Q: A phenylalanine sits in a loop near the glycine-rich tail of the target, bacterial thiamine biosynthesis protein ThiS. How does a binder meet it?

The target sequence is: MKVNGQEETVFVGMVLLDFLKQAGYNPERIAVERNGSIVSKNDYDKTVLQQDDTLEIVQFVGGG

The starting minibinder, of 85 residues, is: STIAELLPRIRELAREVRRAAAEGKLIMPPGYTIEELMSEAEALIRFAEANLGGSEETRREIAIHLRVLQRMFEESLELAEEARQ

Co-folded model of the target and the binder:
């Protein structure tokens, strides 16, 4: 799996929300694009990561 | 795509999104708000312009952010268009 252009290994059945928390992201202040599509925040706890996934994860820095 | 190529597109998309929101026609991907997205766009554009001559690593990180933001804007407009059909 690639995350922001870097190779990462995922466990079988790893869920996106758990990955985000382990990587230190705040799920409320980010956007995740998976394989070219934005992942709805309601889907973070239902999205099972695959070895061939490409994730782009950005943390919002604006005054939101 | 480079920062220089992405910035004009981001500005155009932001105008389209703002217009759609003002007309009550915009649909955000679930969990995201228009205020959050526009605030992020404003901050990121300023940061990108200040870093056109920055390190390759800095420019790469900015380009990733701009592409994700572009995709968020595009999906919001696509959702709005689909709802009208």
């Amino acid at each position: 799996m690639k995350v922001n252009g870097q190779e990462e290994t995922v466990f079988v059945g790893m869920v996106l929300l758990d990955f985000l928390k382990q990587a230190g992201y705040n799920p409320e202040r980010i956007a995740v694009e998976r394989n070219g599509s934005i992942v709805s925040k309601n889907d973070y706890d239902k999205t099972v990561l695959q070895q061939d996934d490409t994730l782009e994860i950005v943390q919002f820095v604006g005054g939101g | 795509s480079t920062i220089a190529e992405l910035l004009p597109r981001i500005r155009e998309l932001a105008r389209e999104v703002r217009r759609a929101a003002a007309e009550g026609k915009l649909i955000m991907p679930p969990g995201y708000t228009i205020e959050e997205l526009m605030s992020e766009a404003e901050a990121l554009i300023r940061f990108a312009e200040a870093n056109l001559g920055g390190s390759e690593e800095t420019r790469r990180e900015i380009a990733i952010h701009l592409r994700v933001l572009q995709r968020m804007f595009e999906e919001s407009l696509e959702l709005a268009e689909e709802a009208r059909q």

A: Binder E36, E40 and M72 lie against that residue, target F60. So does Y32, from a binder loop, while helix 3 crosses the target's strands. All structures and binding effects here are computed, and no binder has been made or assayed.

Q: The first trial is Y32->D/R71->Y. What happens?

A: It is predicted to weaken binding greatly, with no reliable docking. Y32 normally rests against target A31, I38, K41 and F60 and hydrogen-bonds to target Y44 and the V39 backbone. R71, in helix 3, bonds to the target G36 backbone. Aspartate probably cannot fill the ring's space, though either replacement could be responsible.

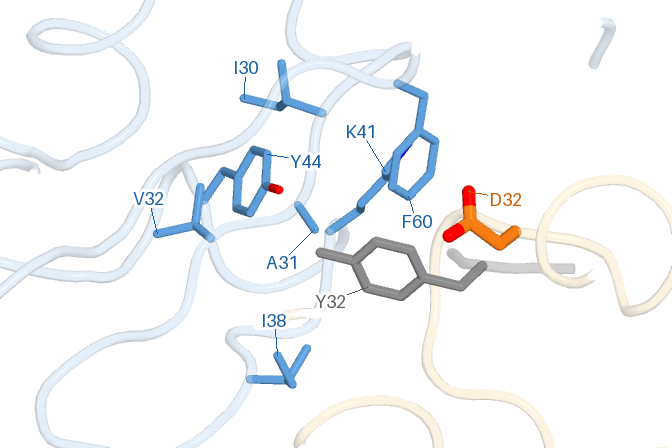
Y32->D overlaid on the earlier pose near target A31, I38 and Y44, with the old side chain gray, the new orange and target residues blue. The close-ups each come from a single predicted structure, whose polar contacts are dashed; the text follows the consensus of the predictions, so the two can differ.

Q: And R60->L/E75->D, both in helix 3?

A: The pair is predicted to be highly deleterious, and its placement is uncertain. The incumbent's R60 and E75 hydrogen-bond to the target backbone at N4 and I38, respectively. Leucine's side chain cannot form such a bond, and aspartate may be too short.

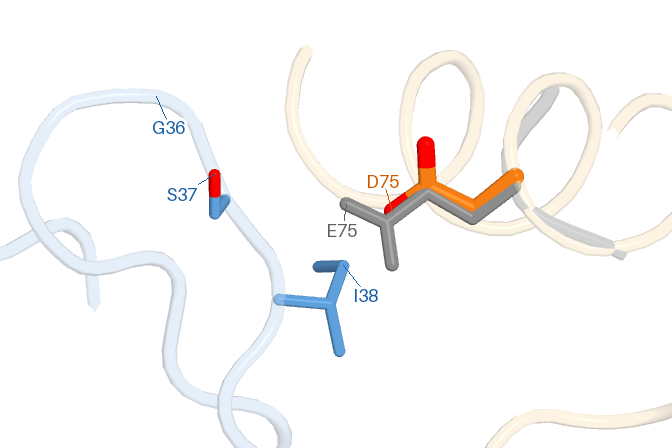
E75->D beside target G36, S37 and I38.

Q: What about A43->R/Q70->I?

A: This comes out ahead in the prediction and becomes the incumbent. In helix 2, R43 reaches target V61, which alanine does not, perhaps thanks to its long aliphatic stem. Position 70, in helix 3, stays off the target. Binder L37 and L69 also gain contact with target F60, so the credit is hard to assign.

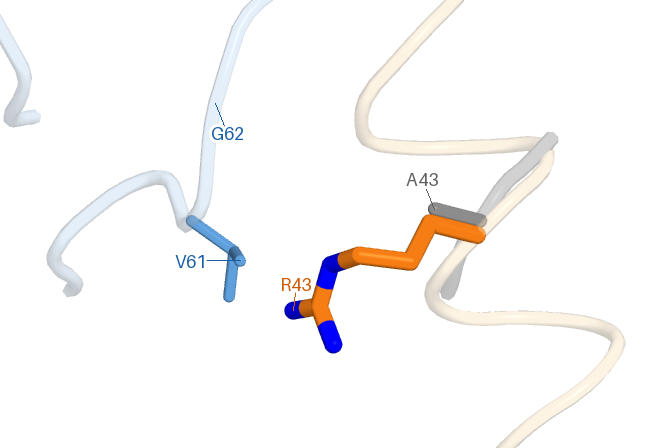
A43->R with target V61 and G62.

Q: How does E16->R/T33->S fare?

A: It is predicted to improve binding greatly, and both replacements are kept. Neither position 16, in helix 1, nor loop position 33 holds a steady target contact before or after. Binder P29 now meets target I38, while L69 slips from target F60. The loop may settle differently, but the contacts hardly explain so large a gain.

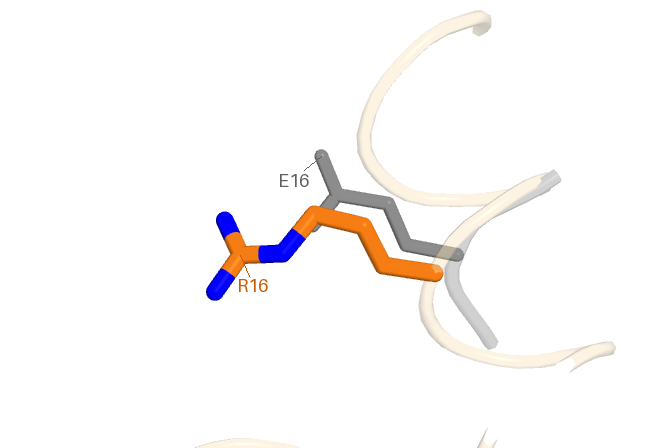
E16->R, with no target residue near enough to draw.

Q: What does P29->E/E40->Y/I64->N/R67->K do?

A: It is predicted to impair binding severely, leaving no dependable pose. In the incumbent, loop residue P29 touches target I38, and E40, in helix 2, bonds to the target V61 backbone. In helix 3, I64 lies against target N4 and E56, and R67 forms a salt bridge with E56. Lysine keeps the charge, but the other replacements change the chemistry at separate sites.

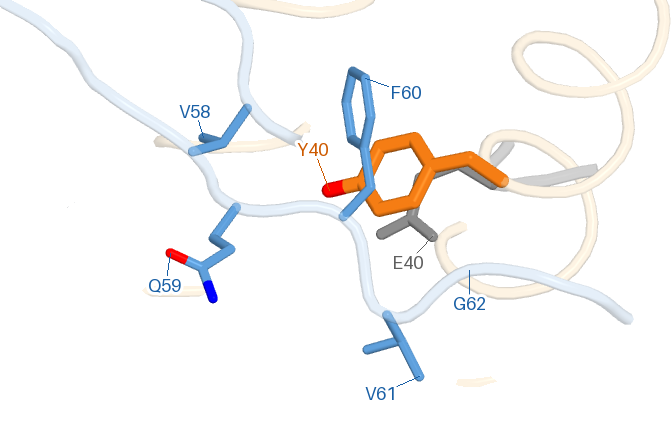
E40->Y superimposed on the earlier pose near target F60 and V61.

Q: And V68->A/L69->T, in helix 3?

A: The variant comes out far behind in the prediction, without a trustworthy pose. The incumbent's V68 sits on target E56 and V58, while L69 only grazes target F60. Smaller side chains plausibly leave this largely nonpolar patch underfilled.

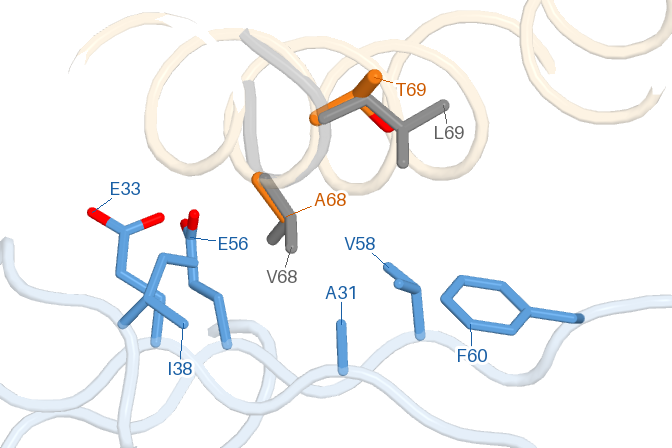
V68->A/L69->T overlaid on the earlier pose near target E56, V58 and F60.

Q: What comes of P29->A/E75->K?

A: Binding is predicted to weaken sharply. Both positions lose target I38, including the backbone hydrogen bond, which lysine's side chain cannot accept. Binder R71 trades its bond to target G36 for a salt bridge with target E33, apparently without making up the loss.

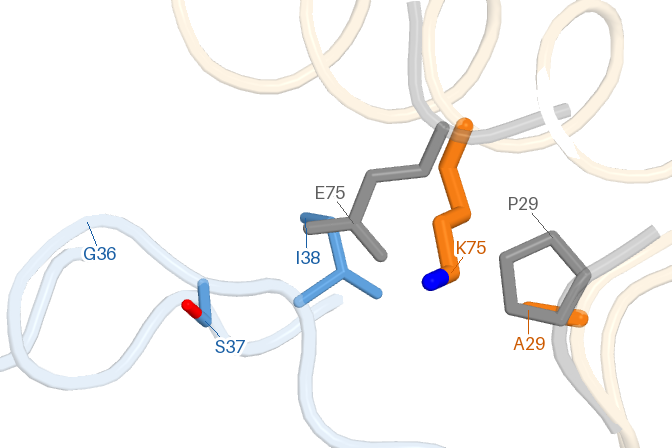
P29->A/E75->K near target S37 and I38.

Q: And P29->M/R43->V?

A: This is predicted to be strongly deleterious. M29 keeps target I38 and adds target S40, and binder E40 gains a bond to the target G62 backbone, but V43 no longer reaches target V61. That lost contact, or the loss of proline's rigidity, may outweigh the additions.

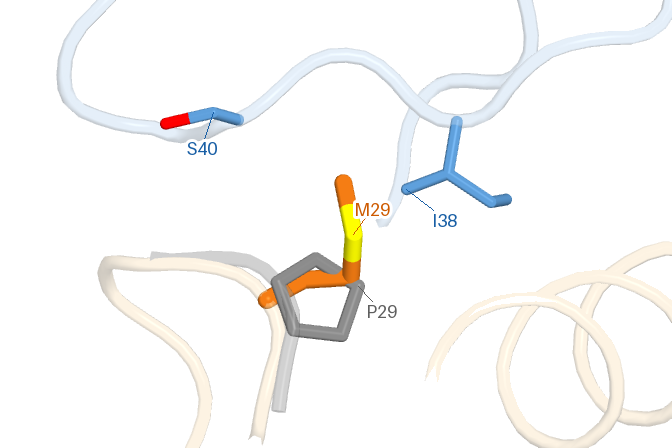
P29->M beside target I38 and S40.

Q: How about E40->F/R60->N/R67->L/E75->Q?

A: Together they are predicted to impair binding greatly. Q75 preserves glutamate's contacts with target I38, and F40 still touches target F60. However, the bonds to the target V61 and N4 backbones and the bridge to target E56 disappear. Binder E36 also loses target R29 and F60, and R43 loses V61. The missing polar links are a likely cause.

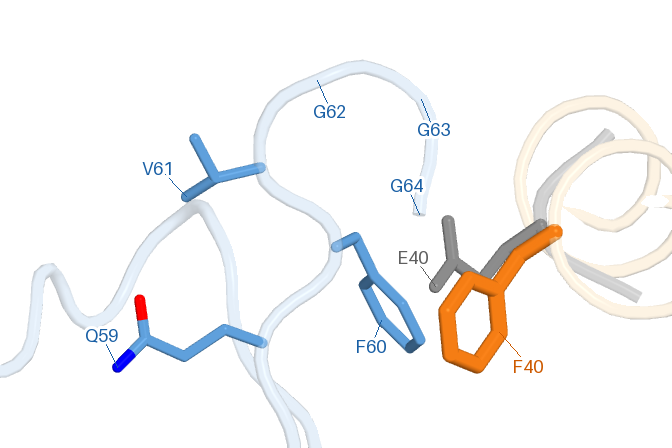
E40->F near target F60, V61 and G62.

Q: What happens with Y32->M/H65->F/R71->Y/E75->V?

A: The prediction puts it far behind, with no credible docking. Methionine and valine lack the hydrogen-bonding groups of Y32 and E75, and tyrosine lacks R71's charge. H65, in helix 3, normally rests on target V58. Phenylalanine could suit that neighbor, but its own effect cannot be separated.

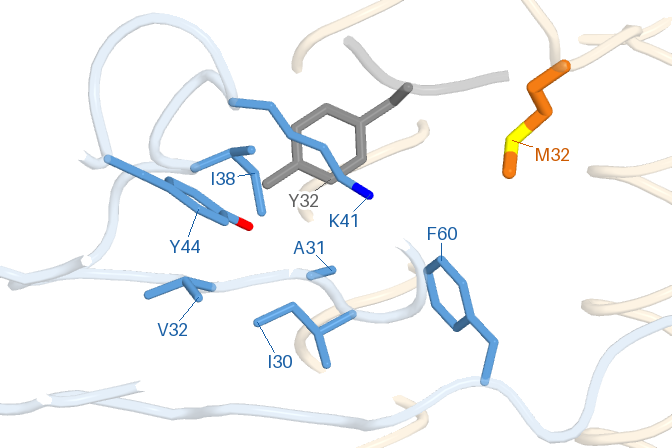
Y32->M laid over the earlier pose near target I38, K41 and Y44.

Q: And A4->P/K25->R/L44->V/F73->M?

A: These are predicted to be beneficial, and all pass into the new incumbent. They sit in helix 1, a loop, helix 2 and helix 3, respectively, with no steady target contact before or after. Binder Y32 gains packing against target V39, and L69 takes over from L37 at target F60. The effect may be indirect, through the binder's own packing.

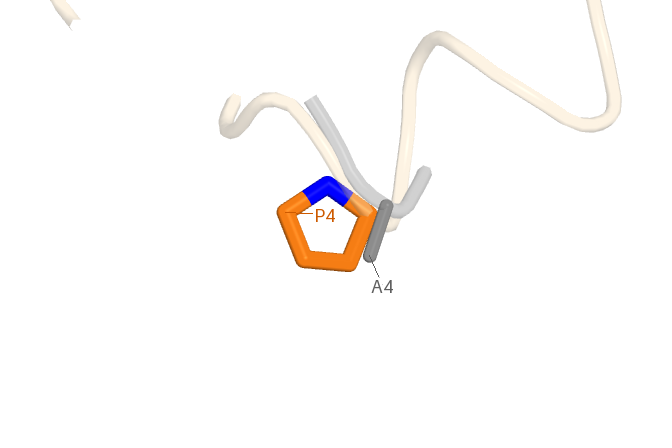
A4->P, with no target residue within drawing range.

Q: What does R60->Q/E75->L do?

A: It is predicted to weaken binding. Q60 no longer bonds to target N4, and L75 touches target I38 without bonding to its backbone. Binder Y32 also loses its packing on target V39. Nonpolar contact seems an incomplete substitute for the hydrogen bonds.

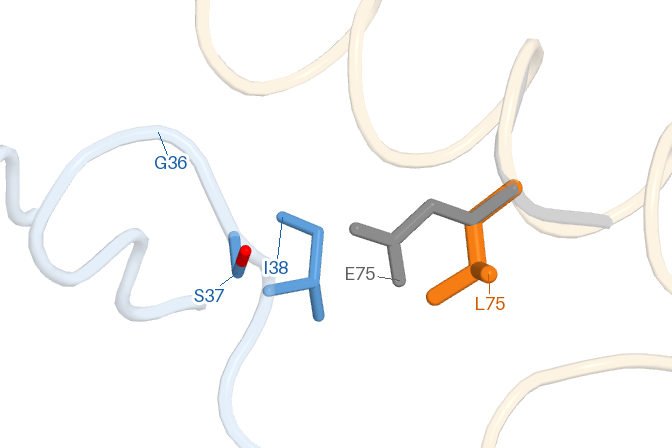
E75->L beside target S37 and I38.

Q: And E40->I/E75->Y?

A: A large weakening of binding is predicted. The new side chains still touch target F60 and I38, respectively, but both backbone bonds vanish. Binder P29 and R43 lose their contacts too, while Y32 shifts its packing from target V39 to F60 and R71 pairs with target E33. Glutamate probably matters here as a hydrogen-bond acceptor.

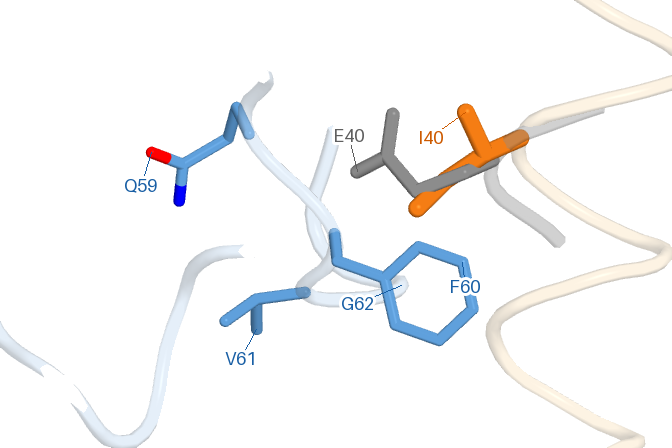
E40->I near target F60 and V61.

Q: How does P30->R/E40->R/R43->K/R67->A fare?

A: It comes out well behind in the prediction, and no pose is convincing. The incumbent's P30 rests on target S40 and makes a backbone-to-backbone bond with target K41, so arginine may loosen that loop. R40 cannot accept glutamate's hydrogen bond, A67 cannot pair with target E56, and K43 alters the side chain next to target V61.

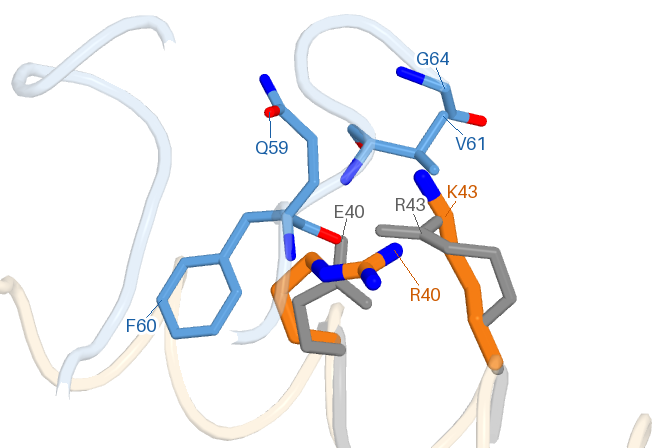
E40->R/R43->K overlaid on the earlier pose near target F60 and V61.

Q: What about E36->P/E75->D?

A: This is predicted to be very deleterious. P36 keeps contact with target F60, though proline may strain helix 2. The shorter D75 only brushes target I38 and loses the backbone bond. Binder P29 and Y32 also lose packing on target I38 and V39, respectively.

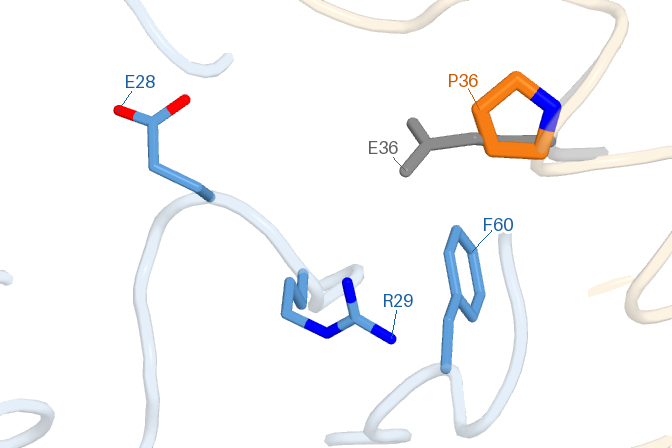
E36->P near target E28, R29 and F60.

Q: And Y32->M/R71->K?

A: The pair is predicted to impair binding severely, with no reliable placement. Methionine lacks the ring and hydroxyl with which Y32 engages target A31, I38 to K41, and Y44. Lysine keeps R71's charge but lacks the flat guanidinium, which may suit the surface around target E33, G36 and I38.

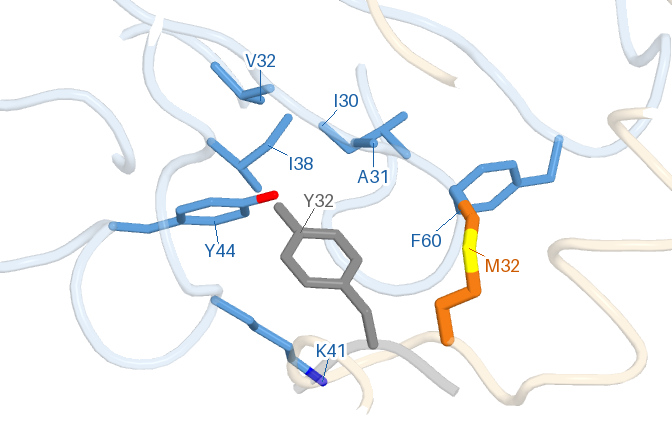
Y32->M beside target A31, I38, K41 and Y44.

Q: Which design is best overall?

A: It carries A4->P/E16->R/K25->R/T33->S/A43->R/L44->V/Q70->I/F73->M and comes out far ahead of the start in the prediction, with a confidently modelled interface.

Its sequence is: STIPELLPRIRELARRVRRAAAEGRLIMPPGYSIEELMSEAERVIRFAEANLGGSEETRREIAIHLRVLIRMMEESLELAEEARQ

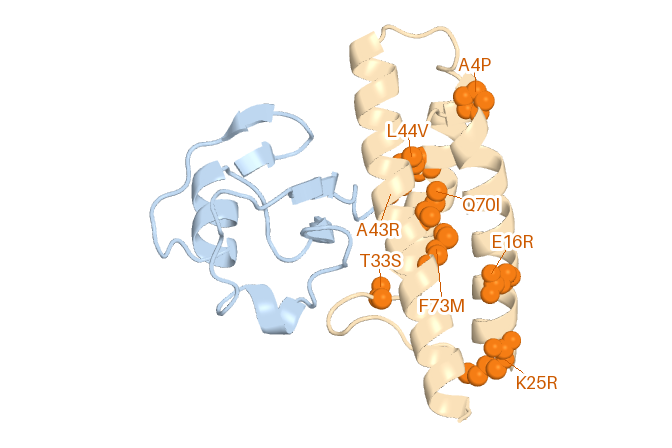
The whole complex, with the target pale blue, the binder pale orange and side chains that differ from the start as orange spheres.

Q: What does this target want from a binder?

A: The predictions favor nonpolar packing framed by hydrogen bonds to the target's backbone. In the binder loop, that means prolines at 29 and 30 and tyrosine at 32, covering target I38 to K41. Glutamates at 40 and 75 bond to target V61 and I38, and arginines at 60 and 71 to target N4 and G36. R67 pairs with target E56, and R43 reaches target V61. Binder I64, H65 and V68 cover the patch around target E56 and V58, while M72 meets target I38 and E36 and L69 meet target F60.

The predictions disfavor shrinking V68 and L69, replacing Y32 and R71, or trading the bonding glutamates for nonpolar, aromatic or positive side chains. Aspartate at 75 also appears too short. The predicted gains leave the original contact residues in place and change others, mostly off the interface. Since every trial combines replacements, each single-position preference remains an inference.